# Substitutions in a minibinder against FlgN

The target is the flagellar protein FlgN from Sphingomonas.

Target sequence: MDDVADLQAQIVALRLAVEGVWLSVLSSDPNAVQQAERLGEANVASLDQLDASTPQARAARDAVVLHTRSLWGSIAWQLQHGPAKG

Starting binder sequence: DFEYLKQYGLSPEVEQILIAFIQLFNFANDVVIKLYEITGEEDVARYLMLELKIGLKKAAEALGELTPEEVDEIVDYADGKAQKKFEKAAQ

A model of the two together, with the target as the first chain:
Amino acid sequence: MDDVADLQAQIVALRLAVEGVWLSVLSSDPNAVQQAERLGEANVASLDQLDASTPQARAARDAVVLHTRSLWGSIAWQLQHGPAKG
Amino acid sequence: DFEYLKQYGLSPEVEQILIAFIQLFNFANDVVIKLYEITGEEDVARYLMLELKIGLKKAAEALGELTPEEVDEIVDYADGKAQKKFEKAAQ
């Protein structure tokens, strides 16, 4: 229970930090939304190349792909609509 | 310690962003190792660490101030430290 809650908190902190860094990198780019979309697609393409030899590793790959798309969608959305614009 | 990055002649802004990406990489690998310690799923942990390595590589490439060889050198060094930490947990 405490270990799971602590792990969840670390994951939330990590996601917020990753989003913050990328918003900082991209905020001055006049094509930031397009770049975020392109970077997300490139990251997904790289994940598909990794060897996933067991059912558990393949399930992890599929989950990482889904969350990678979610992360980059959030970055793109925040660049387009969010308070980080500016 | 990030003094070794000085050899690459990065602009100050890019160097700071790269340091942030490496720190996030280290933190993410620590999370994966904790997950391994809880679940015992070694194949999942190894796969996730490989994906984090690819992610760091793509982030470093996106900065645009490093050659492919320099990117590989930086990524392999950071991943090597993470792998040593994982191997201790896996024993």

Every structure and binding effect described here is predicted by computation rather than measured.

## Y47L and K58L

What happens when Y47 and K58, both in the binder's third helix, become leucine?

The mutant is predicted to bind far more tightly and becomes the baseline. Leucine 47 keeps the tyrosine's contacts with target L50, A60 and R61, though not A52. Leucine 58 rests against target N43, which the lysine only grazed. Binder L63 also gains target V25, while binder E51 loses target L50. Compact nonpolar side chains may suit both sites, but neither substitution can be credited alone.

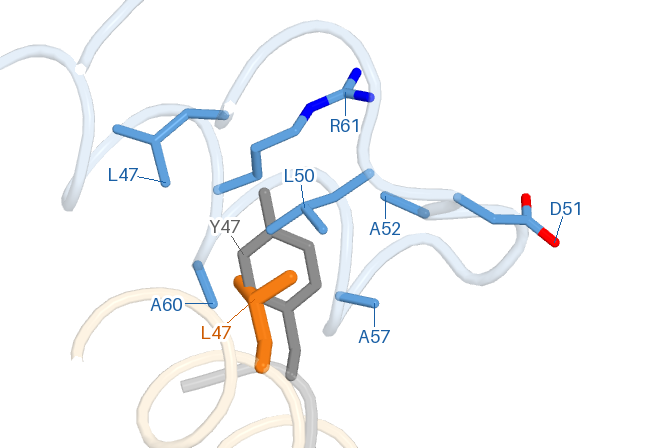
Y47L near target L50, A52, A60 and R61, with the old side chain gray, the new one orange and target residues blue. In every panel, a dashed line is a polar contact in that particular model; some don't hold up in repeat predictions, and the text doesn't count them.

## L47N

How does a polar asparagine compare with leucine at binder position 47?

Predicted binding is about the same, and the baseline keeps leucine. Asparagine leaves target A60 and R61, stays against target L50 and forms a hydrogen bond to the backbone of target D51. Binder L50 and I54 also pick up target Q49. The new contacts may roughly offset the lost ones in this background.

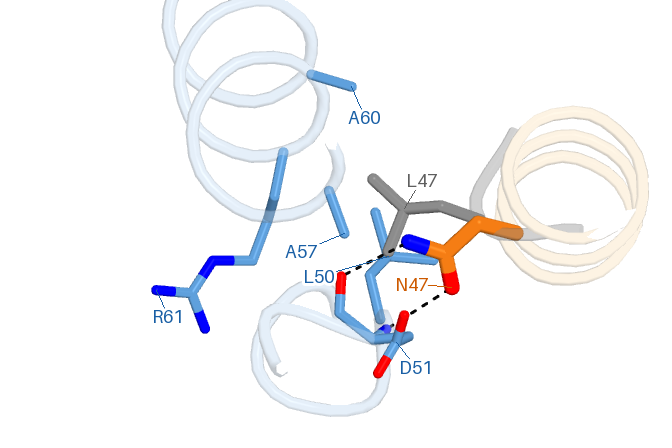
L47N with target L50, D51, A60 and R61.

## A28I

What does enlarging A28 to isoleucine do in the binder's second helix?

The mutant underperforms in silico, so alanine stays. Both side chains touch target L14, and the larger one finds no new partner, while the salt bridge between binder K34 and target D6 disappears. The branched side chain may crowd a closely fitting spot and nudge the helix.

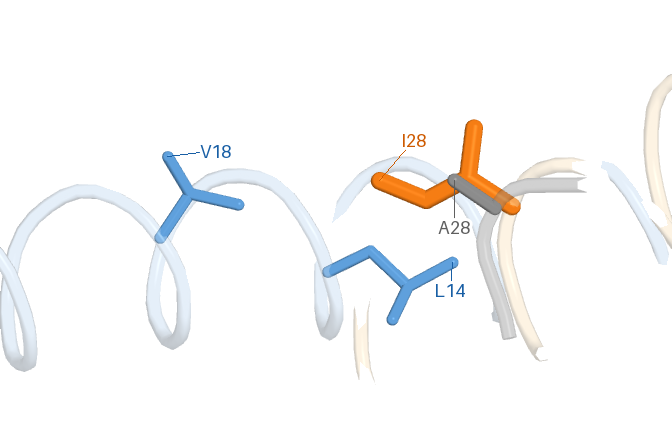
A28I beside target L14 and V18.

## I17Q

How does the binder fare with glutamine in place of I17, also in the second helix?

The result is a predicted gain, and I17Q joins the baseline. Glutamine lies against target V25 as isoleucine did, and binder A20 comes into contact with target V21. One possible reading is that glutamine's methylene groups preserve the packing while its amide is comfortable in water.

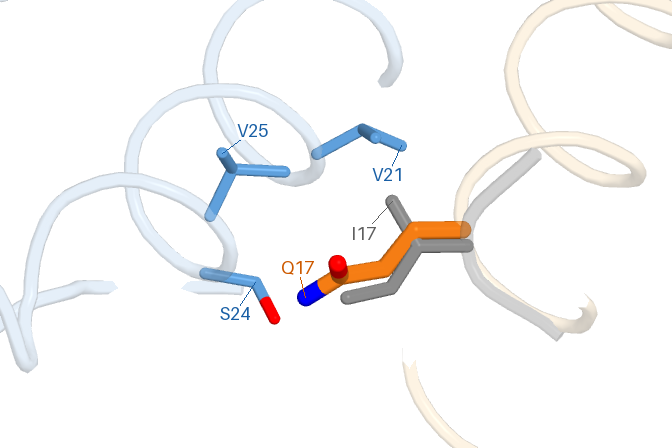
I17Q near target V21, S24 and V25.

## L47P

What if binder L47 becomes proline?

This mutant is predicted to bind more weakly and is set aside. Leucine reaches target L50, A57, A60 and R61, whereas proline only brushes target L50. Proline also lacks the backbone NH used in helical hydrogen bonding, so the loss may reflect both poorer coverage and a disturbed third helix.

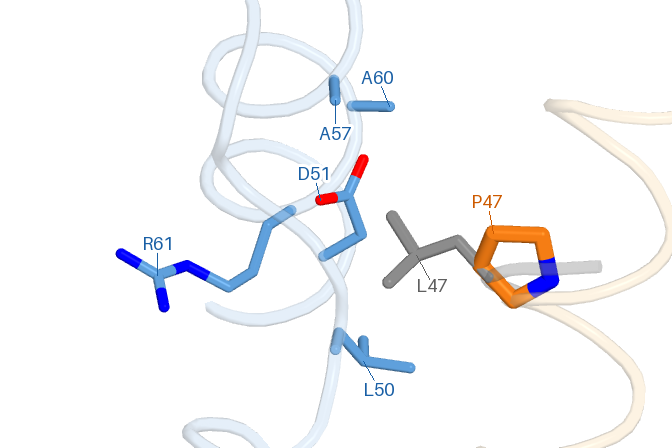
L47P with target L50, A57, A60 and R61.

## L24W and A59W

What comes of placing tryptophans at both L24 in the binder's second helix and A59 in its third?

The pair is strongly disfavored by the calculation, and neither is kept. In the baseline, binder L24 nestles among target L14, A17, V18 and V21, and binder A59 meets target W22. The mutant cannot be placed reliably on the target, so its contacts are unknown. Overcrowding is plausible, but this mutant does not reveal which ring is responsible.

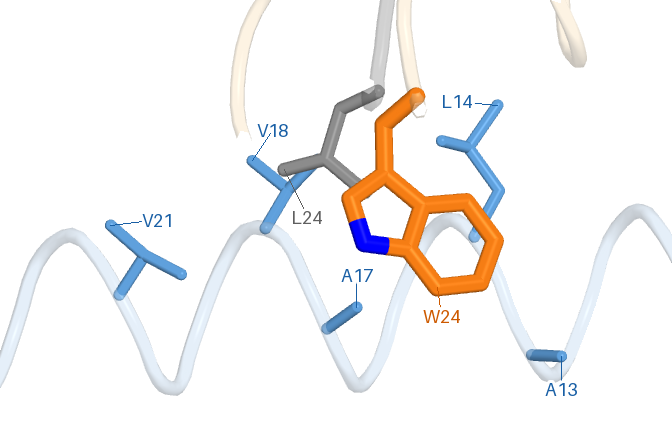
L24W amid target L14, A17, V18 and V21.

## L48F

Does phenylalanine at binder position 48, in the third helix, make a difference?

The calculation finds essentially no change, and leucine remains. The ring lies against target A60 and V64, where leucine only skimmed V64, but binder L35 loses target L7. Added contact at one position need not improve the whole interface.

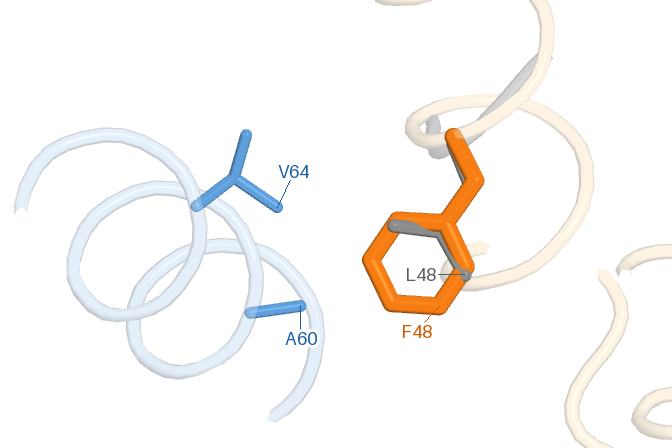
L48F beside target A60 and V64.

## L58Y

How does tyrosine perform in place of binder L58?

It brings a predicted loss, so the baseline stands. Leucine sits against target L39 and N43. Tyrosine gives up L39, touches target A42 and N43, and makes hydrogen bonds to target S46 and the A42 backbone. Those bonds apparently fail to make up for the lost nonpolar contact, perhaps because polar groups must shed water to form them.

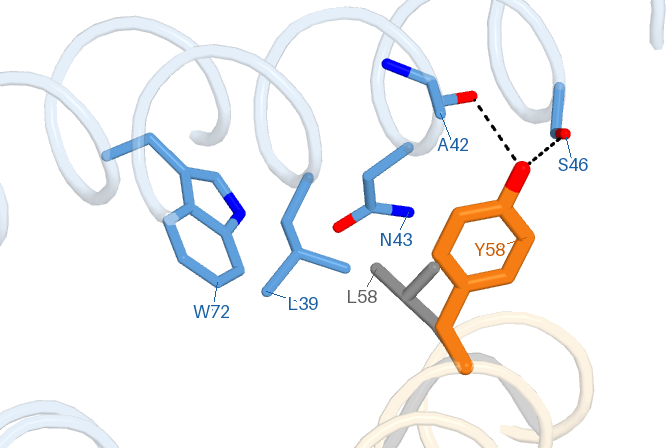
L58Y with target L39, A42, N43 and S46.

## D43L

What follows from exchanging the charged D43, in the binder's third helix, for leucine?

The mutant outperforms the baseline in silico and replaces it. Aspartate's hydrogen bond to target T54 gives way to packing against target Q56 and A57. Further along, binder E51 gains hydrogen bonds to target N43 and T68, and binder I54 moves from target L50 to N43, although binder L24 loses target L14. The benefit may come partly from a reseating of the helix.

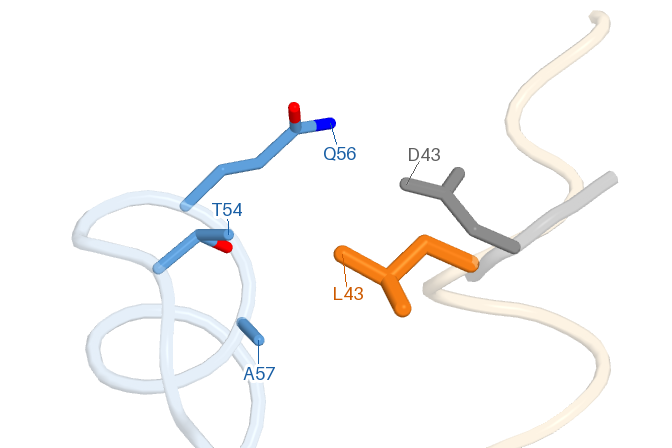
D43L near target T54, Q56 and A57.

## L47N with Q17 and L43

How does asparagine at binder position 47 behave now that the baseline carries I17Q and D43L?

Here it is predicted to bind more weakly, and leucine is retained. Asparagine again touches target L50 and D51 and bonds to the D51 backbone, abandoning leucine's contacts with target A60, R61 and V64. Binder E51 also loses its hydrogen bonds to target N43 and T68. The substitution may cost more because this baseline has more to lose.

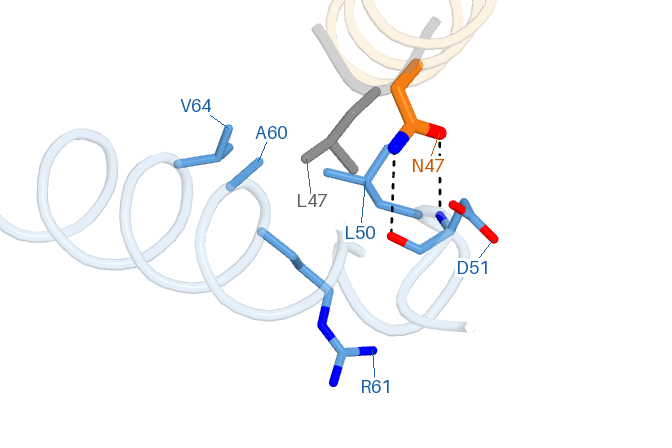
L47N among target L50, D51, A60, R61 and V64.

## L35I

What is the effect of swapping L35, in the binder's second helix, for its isomer isoleucine?

The two come out about level in silico, and the substitution is not carried forward. Either side chain contacts target L7, which suggests that this spot is indifferent to where the chain branches.

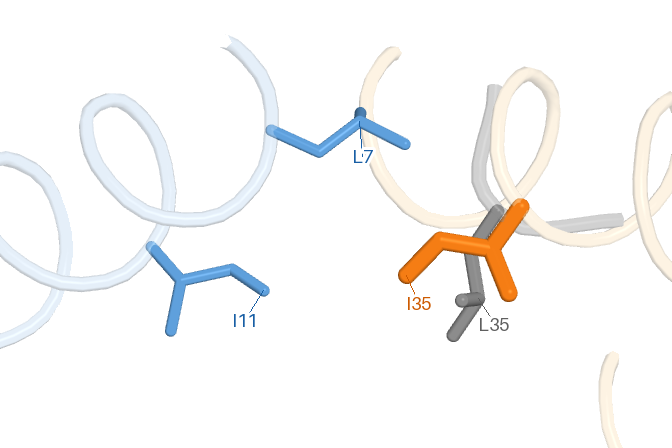
L35I beside target L7 and I11.

## A59F

What happens when binder A59 alone grows into phenylalanine?

There is no clear predicted gain or loss, so alanine stays. The ring extends from alanine's partner, target W22, to target V21 and V25, but binder F21 and L63 both lose V25. It seems largely to take over surface that its neighbors already covered. This tolerance hints that L24W was the greater problem in the tryptophan pair, though phenylalanine is smaller than tryptophan.

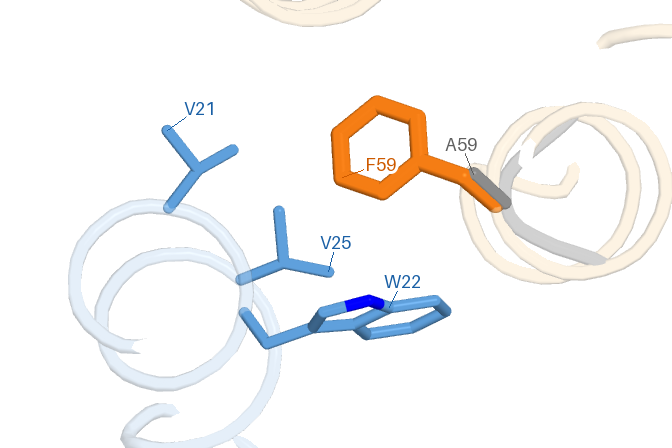
A59F with target V21, W22 and V25.

## L24E and A28T

How does the binder respond to glutamate at 24 together with threonine at 28?

It suffers a large predicted loss, and both substitutions are dropped. In the baseline, binder L24 touches target A17, V18 and V21, and binder A28 touches target L14. The calculation finds no dependable arrangement for the mutant complex. Burying a charge and a hydroxyl against this nonpolar stretch is probably costly, but their separate shares are unknown.

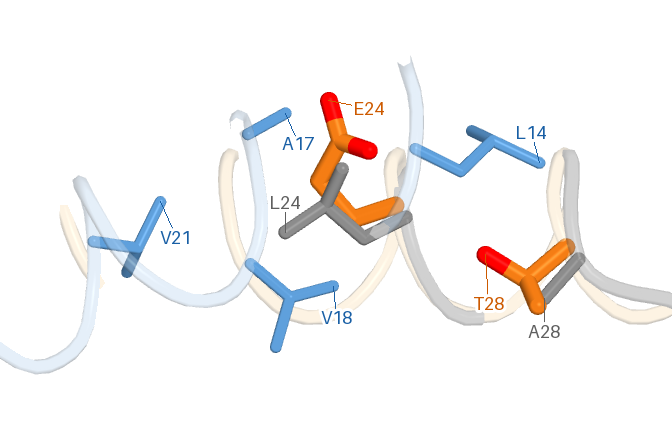
L24E and A28T opposite target L14, A17, V18 and V21.

## L50I

What does isoleucine do in place of the binder's L50, in the third helix?

It is favored by the calculation and enters the baseline. Old and new side chains both contact the target's own L50, and the one added contact is on another helix, between binder I38 and target D3. A subtle shift in fit is possible, but the local contacts do not explain the gain.

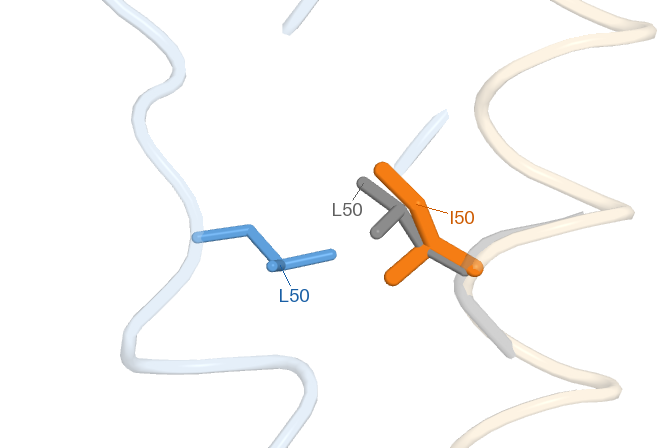
Binder substitution L50I beside target L50.

## L47N with I50

With I50 also in the binder, where does L47N stand?

The mutant is predicted to bind far more weakly and is not kept. Asparagine once more trades target A60, R61 and V64 for target L50 and D51, including the backbone hydrogen bond. Binder L35 loses target L7, binder L43 shifts from target Q56 to D51, and binder E51 loses its bond to target T68. Much the same local exchange thus ranges from neutral to very costly, depending on the rest of the binder.

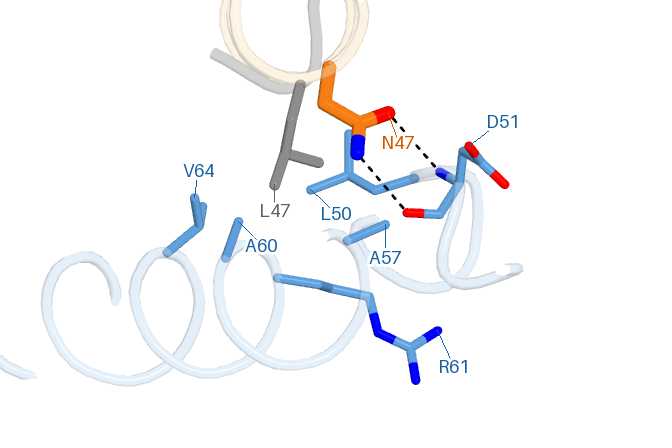
L47N near target L50, D51, A57, A60, R61 and V64.

## L58Q

How does glutamine compare with leucine at binder position 58?

It underperforms by a wide margin in silico, leaving leucine in place. Glutamine still touches target L39 and N43 and adds a hydrogen bond to the L39 backbone, but it loses target A42. As with tyrosine, new hydrogen bonding accompanies a poorer result, suggesting that this site prefers a purely nonpolar side chain.

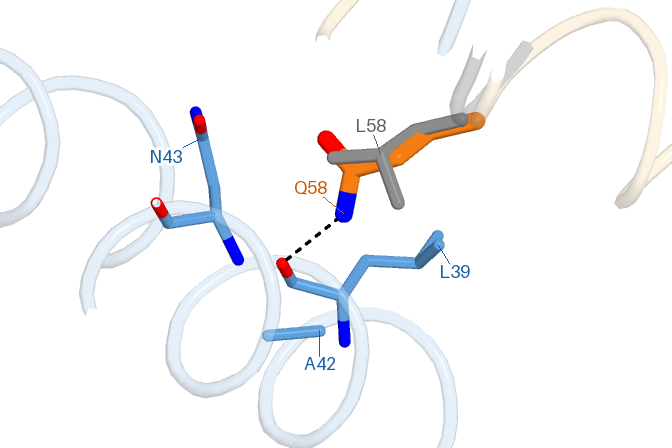
L58Q with target L39, A42 and N43.

## E51A

What if E51, in the binder's third helix, is trimmed to alanine?

Predicted binding holds about steady, and the baseline keeps glutamate. Its hydrogen bonds to target N43 and T68 vanish in the mutant, and its contacts with target L47 and V64 become marginal. Among other shifts, binder V44 gains target Q56 and A60. That may compensate, or the hydrogen bonds may only just repay the cost of taking a carboxylate out of water.

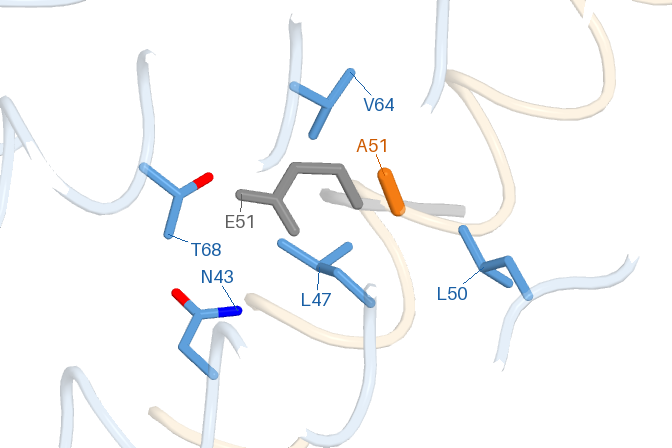
E51A among target N43, L47, V64 and T68.

## A20F

What results from replacing A20, in the binder's second helix, with phenylalanine?

The calculation strongly disfavors it, so alanine remains. Alanine only grazes target V21, yet the much larger ring finds no lasting contact with the target, and binder Q17 loses target V25. The ring may disturb how this part of the helix sits, though the contacts alone do not explain so large a loss.

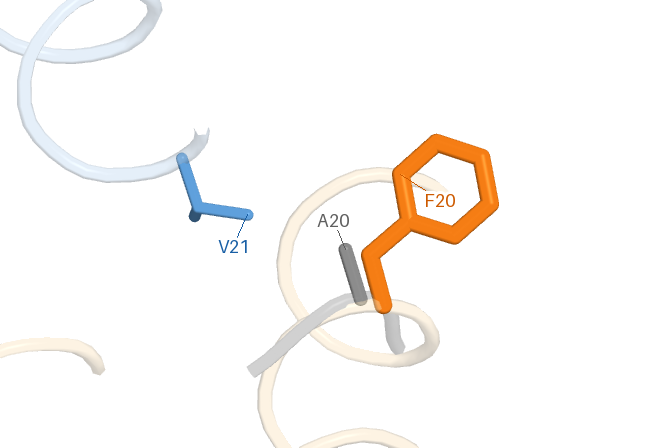
A20F near target V21.

## F27Y

Does it matter if F27, in the binder's second helix, gains a hydroxyl and becomes tyrosine?

The mutant is predicted to bind about as tightly as the baseline, which is unchanged. Both rings lie against target Q10 and L14, so the shared ring probably supplies the useful contact and the hydroxyl adds little.

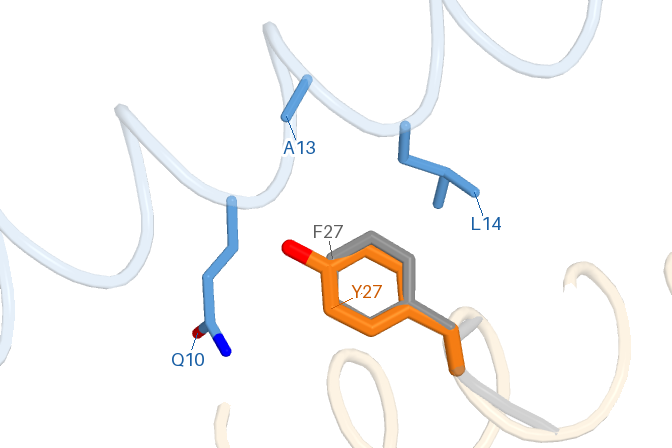
F27Y beside target Q10, A13 and L14.

## The best design and what the predictions favor

The best design combines I17Q, D43L, Y47L, L50I and K58L. It is predicted to bind far more tightly than the starting binder, and its interface is modelled with confidence.

Final binder sequence: DFEYLKQYGLSPEVEQQLIAFIQLFNFANDVVIKLYEITGEELVARLLMIELKIGLKLAAEALGELTPEEVDEIVDYADGKAQKKFEKAAQ

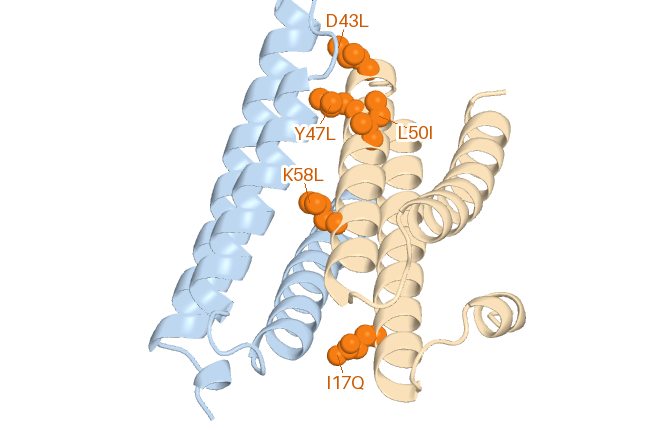
The whole final complex, with the target pale blue, the binder pale orange and the side chains that differ from the start as orange spheres.

The predictions favor a largely nonpolar face built from two binder helices. On the second helix, binder F21, L24, F27 and A28 cover the target's hydrophobic stretch from L14 to V25. Leucine at 24 and alanine at 20 and 28 fare best among the variants tried, while 27 accepts phenylalanine or tyrosine. At one end, glutamine is favored over isoleucine at 17. At the other, binder L35 and I38 meet target L7, with isoleucine also acceptable at 35, and binder K34 pairs with target D6.

On the third helix, the predictions favor aliphatic side chains: leucine at 43 against target Q56 and A57, leucine at 47 against target A60, R61 and V64, isoleucine at 50 against target L50, and leucine at 58 against target L39, A42 and N43. Alanine at 59 is enough beside target W22. Phenylalanine at 48 or 59 brings no predicted gain, and binder E51 can become alanine despite its hydrogen bonds.

The calculations argue against extra bulk at binder positions 20 and 28, proline or asparagine at 47, tyrosine or glutamine at 58, and the pairs L24W with A59W and L24E with A28T. At 43, 47 and 58 alike, they ultimately favor a well-fitted leucine over a side chain that offers this target a hydrogen bond.